Student: The target is the anti-sigma F factor antagonist from Bacillota: MDVIFSVIGSTLITELFGELDHHAAETTRDKIDSAFKNYRTSNMIFDFSGVSFMDSSGIGMILGRYRKLKECGAGMAICACSKTVRSILNMAGVFSIIDYYDTKEEAIDSFKRKEVS

The starting minibinder is: SSSEEEEELRLELRILARVYRNVQREADKLIAYLRSARSSSSSSSDEDDKFDLKFARRKLRVFREFIEEQREVLHEVRRILEHKEEYSHHRHHH

Structure prediction before any mutation:
């Protein structure tokens, strides 16, 4: 599992690549937490376009980041899931609390509208 | 600070309990679906049916694992919140 961070405006983009299993979820969590401390962003996007597999620990990792972001008033979105990952997250009810977009560009655009006051 | 910690734990409990309940319901639906498919002798059905069954079993495994892992977290958070309430109001409990 590899993770790439980039910043567009006030949004941290977290791109995930590979299999999000128990080990990868722990290391990915630590990398995200470190990046969050290093950036002054108001939003986070998880881009799942490179994720081929996700187990139960991936759900927990996502929910843990949502709670932390919600505590500090930051927004969160998920995008570009495969059919299987999208089905898992949707059935678990994740998309009822975290917005989902088909593409990274749509997710970025959603936060540009929120950043304009 | 103790009041702020309690509020954070209650938010965590609310989020996890909601998702945990949803996952339990969806796991039950998947079990029912898989049980029905076995009764219909669907092993010789077309490729779309085999693909759907494979996905259902994969999703059920993910959901069962989530339930197992998060049960301990939910139990611990509830225990902490109940202990804080007991400490505030009563000296003995049972």

Tutor: All structures and binding effects here come from computer predictions, not measurements.

Student: What happens if the binder's isoleucine 31 goes to threonine and lysine 59 to isoleucine?

Tutor: Ile31, in the first helix, has no steady target contact. Lys59, in the second, hydrogen-bonds to the target's Ser87 and rests against Ile88 and Met91. The candidate scores far below the starting design, which stays as our template, the best design so far. No reliable complex is predicted. A branched side chain may fit poorly at 59, or threonine may weaken the helix.

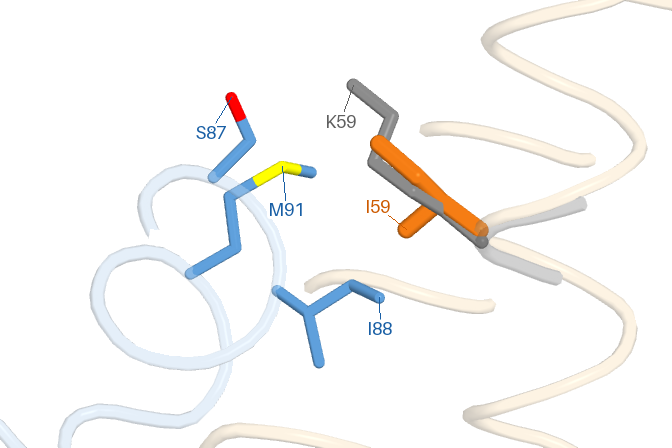
Lysine 59 to isoleucine beside Ser87, Ile88 and Met91, with the old side chain gray, the new one orange and target residues blue. In every panel, a dashed line is a polar contact in that particular model; the text counts only contacts that most of the models share.

Student: What about glutamate 8 to asparagine, glutamate 12 to tryptophan and glutamate 65 to alanine?

Tutor: The binder's Glu8 and Glu65 sit near like charges, the target's Glu71 and Asp55 respectively, while Glu12 forms a salt bridge with its Arg67. This candidate scores above the template and replaces it. Asn8 lies against the target's Glu71, Trp12 covers Leu63, Gly64 and Arg67, and Ala65 just grazes Ser56. Less repulsion and a broad ring probably outweigh the lost salt bridge, though the three effects cannot be separated.

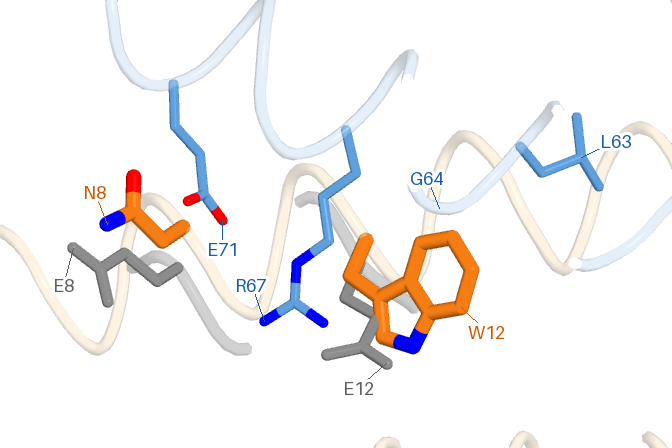
Glutamate 12 to tryptophan and glutamate 8 to asparagine, with the target's Leu63, Gly64, Arg67 and Glu71.

Student: And leucine 11 to valine with glutamate 69 to arginine?

Tutor: Leu11 leans on the target's Lys70, and in this template Glu69 hydrogen-bonds to the target's His22 and Ser56. The pair scores far below the template, without a dependable placement. Valine shortens the reach, and arginine replaces a hydrogen-bond acceptor with a donor; either could hurt.

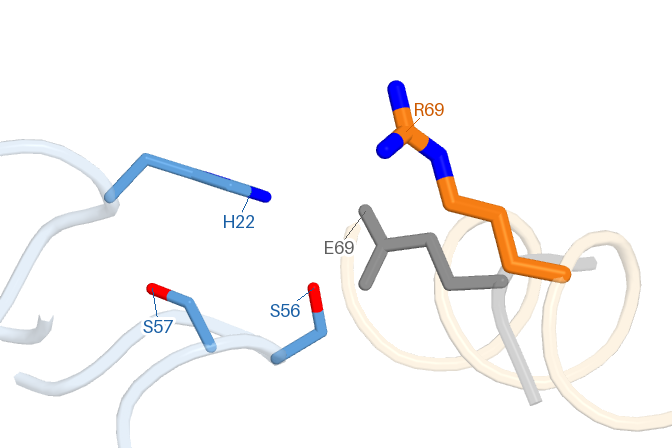
Glutamate 69 to arginine, overlaid on the template's pose near the target's His22, Ser56 and Ser57.

Student: How do tryptophan 12 to histidine and glutamate 26 to valine fare?

Tutor: Trp12 covers the target's Leu63, Gly64 and Arg67, and Glu26, farther along the first helix, touches its Met91. Together they score far below the template, and the binder's position is uncertain. Histidine offers less nonpolar surface, and valine is a weaker helix former, so both are suspects.

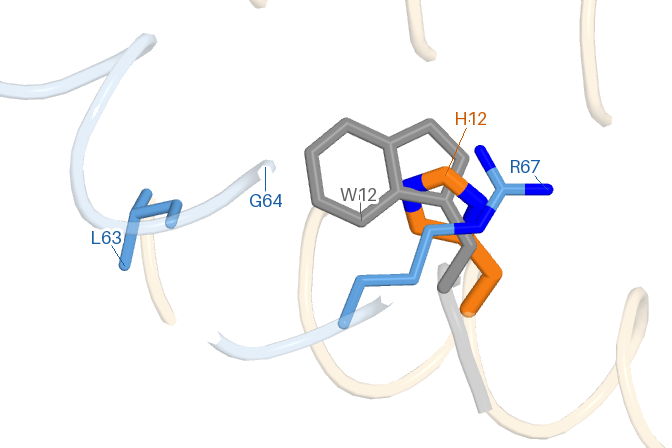
Tryptophan 12 to histidine, overlaid on the template's pose by the target's Leu63, Gly64 and Arg67.

Student: Suppose asparagine 22 goes to aspartate and phenylalanine 63 to tryptophan.

Tutor: Asn22 touches the target's Ala92 and hydrogen-bonds to its backbone, while Phe63 sits against the target's Ile88 and Met91. The score falls far below the template's, with no convincing complex. Aspartate cannot donate a hydrogen bond as asparagine does, and tryptophan may be too bulky here.

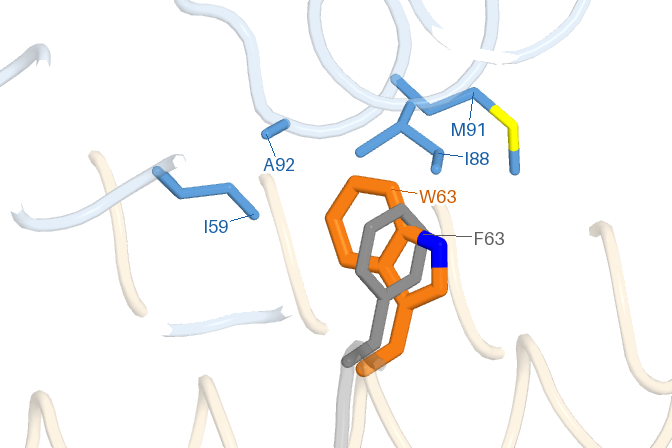
Phenylalanine 63 to tryptophan, overlaid on the template's pose among the target's Ile59, Ile88, Met91 and Ala92.

Student: What of tryptophan 12 to asparagine, phenylalanine 55 to isoleucine and alanine 65 to lysine?

Tutor: Trp12 spans the target's Leu63, Gly64 and Arg67, Phe55 meets its Thr84, and Ala65 brushes its Ser56. This trio scores far below the template and yields no trustworthy pose. Losing aromatic surface on both helices may be costly, though lysine could also contribute.

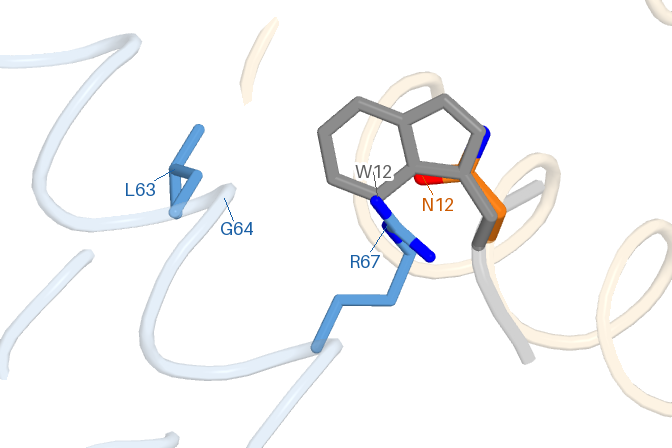
Tryptophan 12 to asparagine, with the target's Leu63, Gly64 and Arg67.

Student: And glutamate 26 to glycine, phenylalanine 55 to tyrosine and arginine 58 to glycine?

Tutor: These residues contact the target's Met91, Thr84 and Phe53, respectively. The candidate scores far below the template, its docking unresolved. Glycine removes side-chain contacts and tends to loosen helices, so the tyrosine need not be responsible.

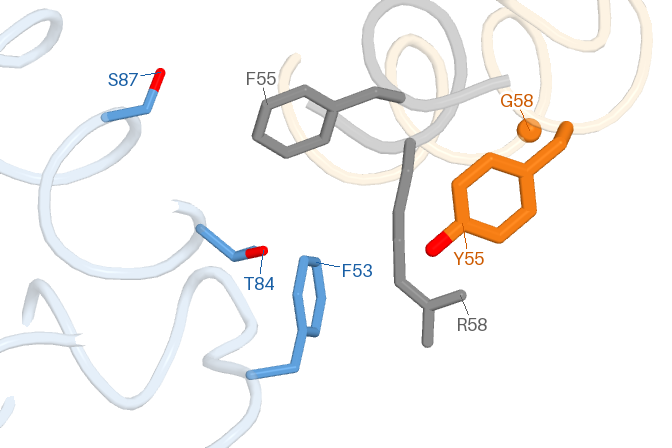
Phenylalanine 55 to tyrosine and arginine 58 to glycine, overlaid on the template's pose near the target's Phe53, Thr84 and Ser87.

Student: What does asparagine 22 to histidine do alone?

Tutor: Asn22 lies against the target's Ala92 and hydrogen-bonds to its backbone. Histidine scores far below this template, with no reliable pose. The larger ring may not fit with the present neighbors, but there are no dependable contacts to confirm that.

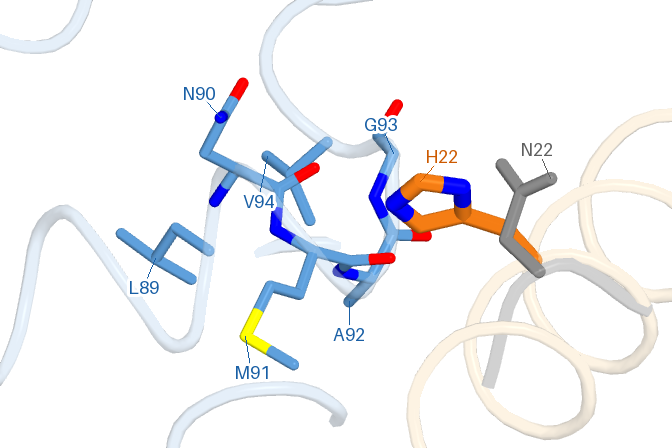
Asparagine 22 to histidine, overlaid on the template's pose beside the target's Met91, Ala92 and Gly93.

Student: How about glutamate 69 to serine?

Tutor: Glu69 hydrogen-bonds to the target's His22 and Ser56. With serine, the design scores far below the template and has no clear placement. Serine is polar but short and uncharged, suggesting that glutamate's reach or charge matters.

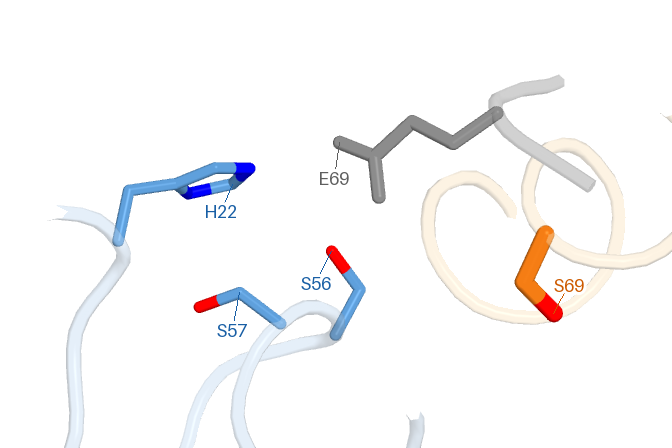
Glutamate 69 to serine, overlaid on the template's pose near the target's His22, Ser56 and Ser57.

Student: And phenylalanine 66 to glutamine?

Tutor: Phe66, in the second helix, presses against the target's Ile59 and Leu63. Glutamine scores far below the template, leaving no credible complex. A polar amide is probably a poor replacement for a ring against those hydrophobic side chains.

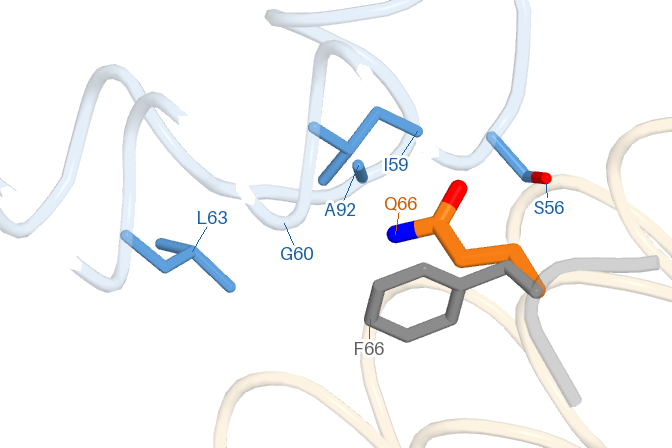
Phenylalanine 66 to glutamine, overlaid on the template's pose by the target's Ile59, Gly60 and Leu63.

Student: What if glutamate 69 goes to tyrosine?

Tutor: The substitution replaces the carboxylate that bonds to the target's His22 and Ser56. It scores far below the template, and the pose is unreliable. Tyrosine has length and serine is compact, yet neither serves, which points to the carboxylate's charge and geometry.

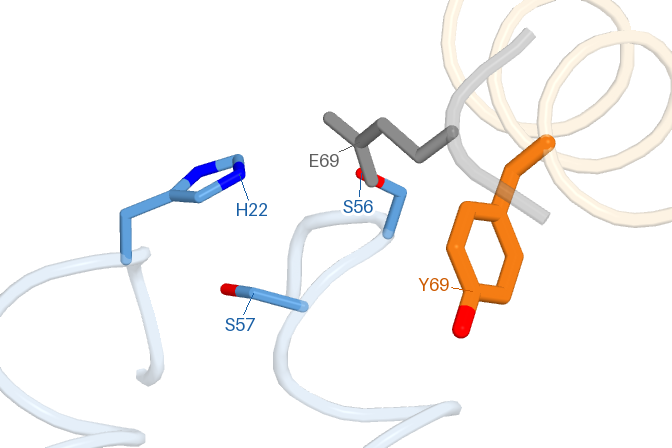
Glutamate 69 to tyrosine, overlaid on the template's pose near the target's His22, Ser56 and Ser57.

Student: What comes of lysine 59 to alanine?

Tutor: Lys59 hydrogen-bonds to the target's Ser87 and lies along Ile88 and Met91. Alanine scores above the template and is carried forward. Ala59 only skims the target's Ile88, but other binder residues adjust: Phe55 gains Ile88, Leu11 gains Glu71, and Asn22 gains a hydrogen bond to the Met91 backbone. The binder's Val19 and Asn22 stop packing against Ala92. A small side chain may let the helices settle differently, room that the earlier isoleucine would not have offered.

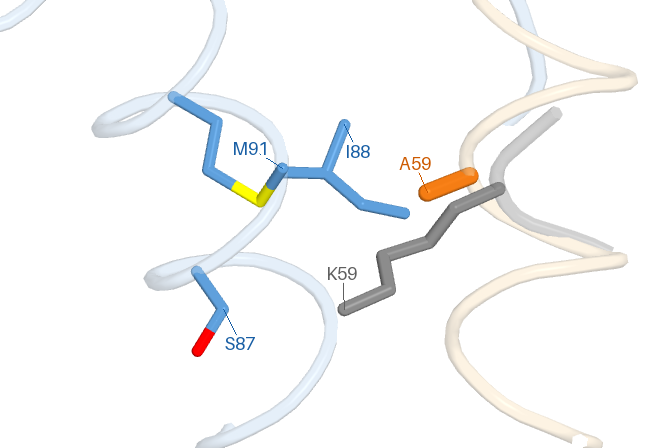
Lysine 59 to alanine, with the target's Ser87, Ile88 and Met91.

Student: What about asparagine 22 to histidine together with glutamate 26 to alanine?

Tutor: Asn22 now hydrogen-bonds to the backbone of the target's Met91 and Ala92, and Glu26 touches that same methionine. Scoring above the template, this candidate takes its place. The binder's His22 rests on the target's Ala92 and Gly93, Ala26 keeps the Met91 contact, and Phe63 loses a contact with Ala92. Histidine alone scored far below the previous template, so its effect seems to depend on context. Alanine at 26, at 59 or at both may make room for it.

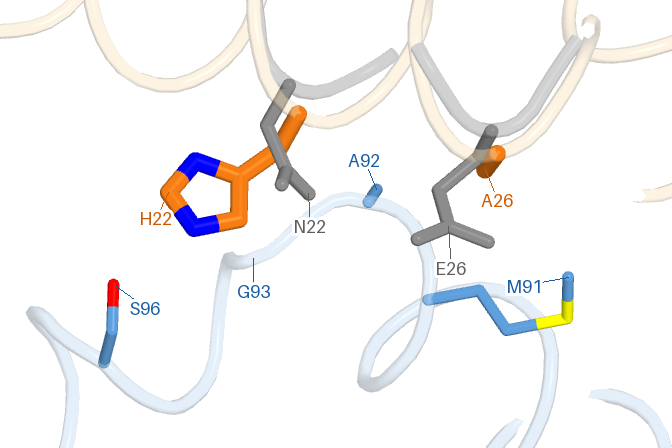
Asparagine 22 to histidine and glutamate 26 to alanine, with the target's Met91, Ala92, Gly93 and Ser96.

Student: How do phenylalanine 55 to tyrosine, arginine 58 to tryptophan and glutamate 69 to isoleucine do?

Tutor: Phe55 now contacts the target's Thr84, Ser87, Ile88 and Met91. Arg58 meets the target's Phe53 and Thr84, and Glu69 bonds to the target's His22 and Ser56. The combination scores far below the template, with no settled pose. Losing Glu69 could suffice, given the single substitutions there, so the new rings are hard to judge.

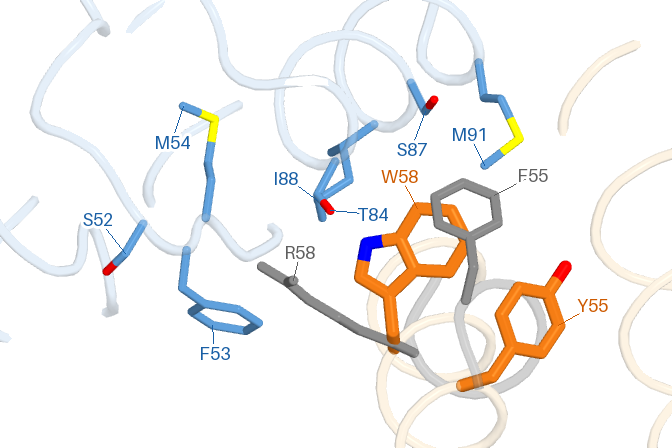
Arginine 58 to tryptophan and phenylalanine 55 to tyrosine, with the target's Phe53, Thr84, Ile88 and Met91.

Student: And asparagine 8 to histidine, tryptophan 12 to phenylalanine and arginine 58 to methionine?

Tutor: Asn8 touches the target's Glu71, Trp12 its Leu63 and Arg67, and Arg58 its Phe53 and Thr84. The result is a score far below the template's and an uncertain complex. Phenylalanine may cover too little of tryptophan's patch, but either accompanying substitution could be responsible.

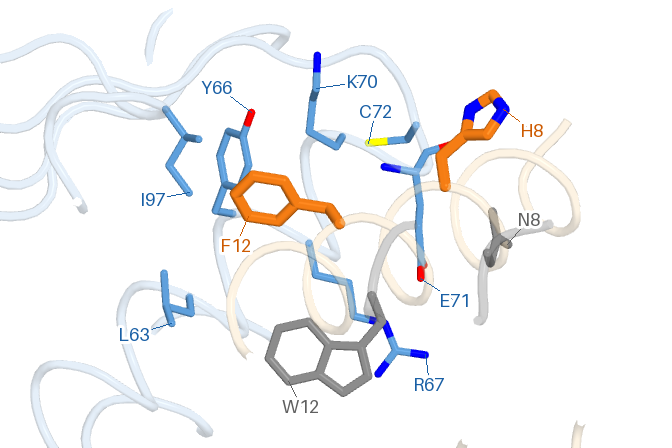
Tryptophan 12 to phenylalanine and asparagine 8 to histidine, overlaid on the template's pose near the target's Leu63, Arg67 and Glu71.

Student: Suppose tryptophan 12 goes to glutamine and isoleucine 15 to asparagine.

Tutor: Trp12 lies on the target's Leu63 and Arg67, and Ile15, a helical turn away, on its Tyr66 and Arg67. This pair scores far below the template and cannot be placed reliably. The amides probably strip away the nonpolar surface that cradles the target's arginine.

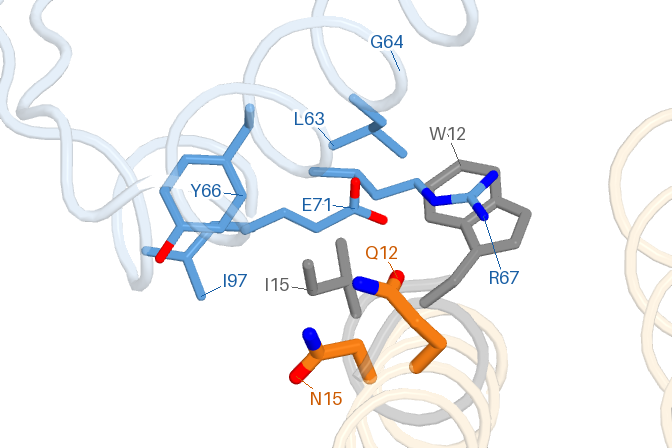
Isoleucine 15 to asparagine and tryptophan 12 to glutamine, overlaid on the template's pose by the target's Leu63, Tyr66 and Arg67.

Student: What about arginine 18 to lysine, phenylalanine 63 to leucine and valine 73 to arginine?

Tutor: Arg18 hydrogen-bonds to the target's Ser96 and touches Ile97, Phe63 meets its Ile88 and Met91, and Val73 has no steady target contact. The candidate scores far below the template. Lys18 retains the target's Ile97 but loses the hydrogen bond, Leu63 keeps only the target's Met91, and Arg73 makes no lasting contact either. The lost bond and thinner packing may both contribute.

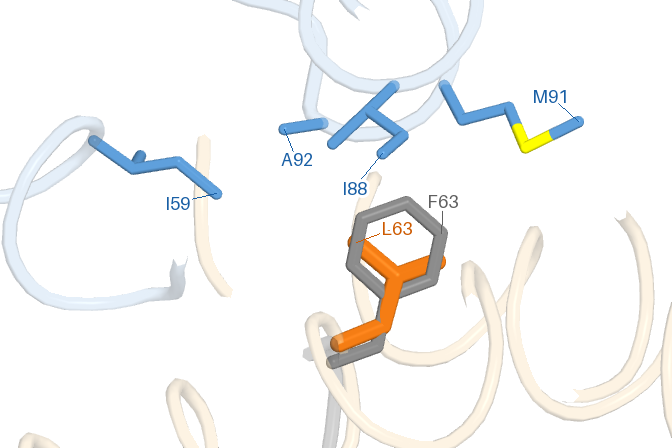
Phenylalanine 63 to leucine, with the target's Ile59, Ile88, Met91 and Ala92.

Student: Which design is best overall?

Tutor: The template carrying Asn8, Trp12, His22, Ala26, Ala59 and Ala65 scores far above the starting design and has a confidently predicted interface. Its sequence is: SSSEEEENLRLWLRILARVYRHVQRAADKLIAYLRSARSSSSSSSDEDDKFDLKFARRALRVFRAFIEEQREVLHEVRRILEHKEEYSHHRHHH

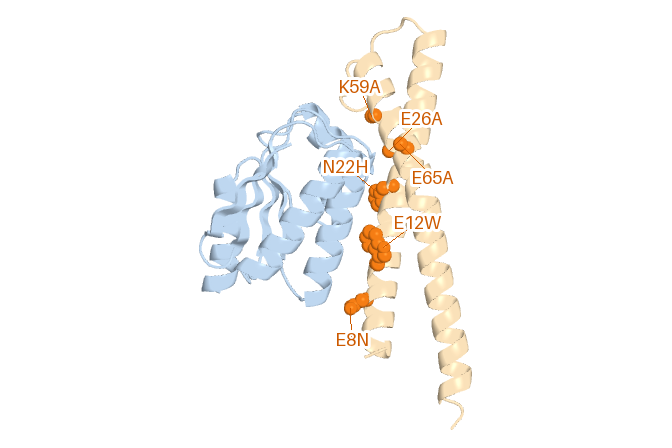
The final complex, with the target pale blue, the binder pale orange and side chains that differ from the start as orange spheres.

Student: What does this target want from a binder?

Tutor: The predictions favor hydrophobic packing from both helices, supported by polar contacts. Single substitutions give the clearest evidence: keep the binder's Phe66 against the target's Ile59 and Leu63, keep Glu69 for the target's His22 and Ser56, and use a small residue at 59.

Combined substitutions suggest, less firmly, a broad ring at 12 and a nonpolar residue at 15 around the target's Arg67, phenylalanines at 55 and 63 against its Ile88 and Met91, and arginines at 18 and 58 for its Ser96 and Phe53, respectively. Histidine at 22 is favored only in the design with alanines at 26 and 59.

The predictions also favor avoiding acidic residues at 8 and 65, near the target's Glu71 and Asp55, polar replacements in the hydrophobic contacts and, tentatively, glycine within the helices.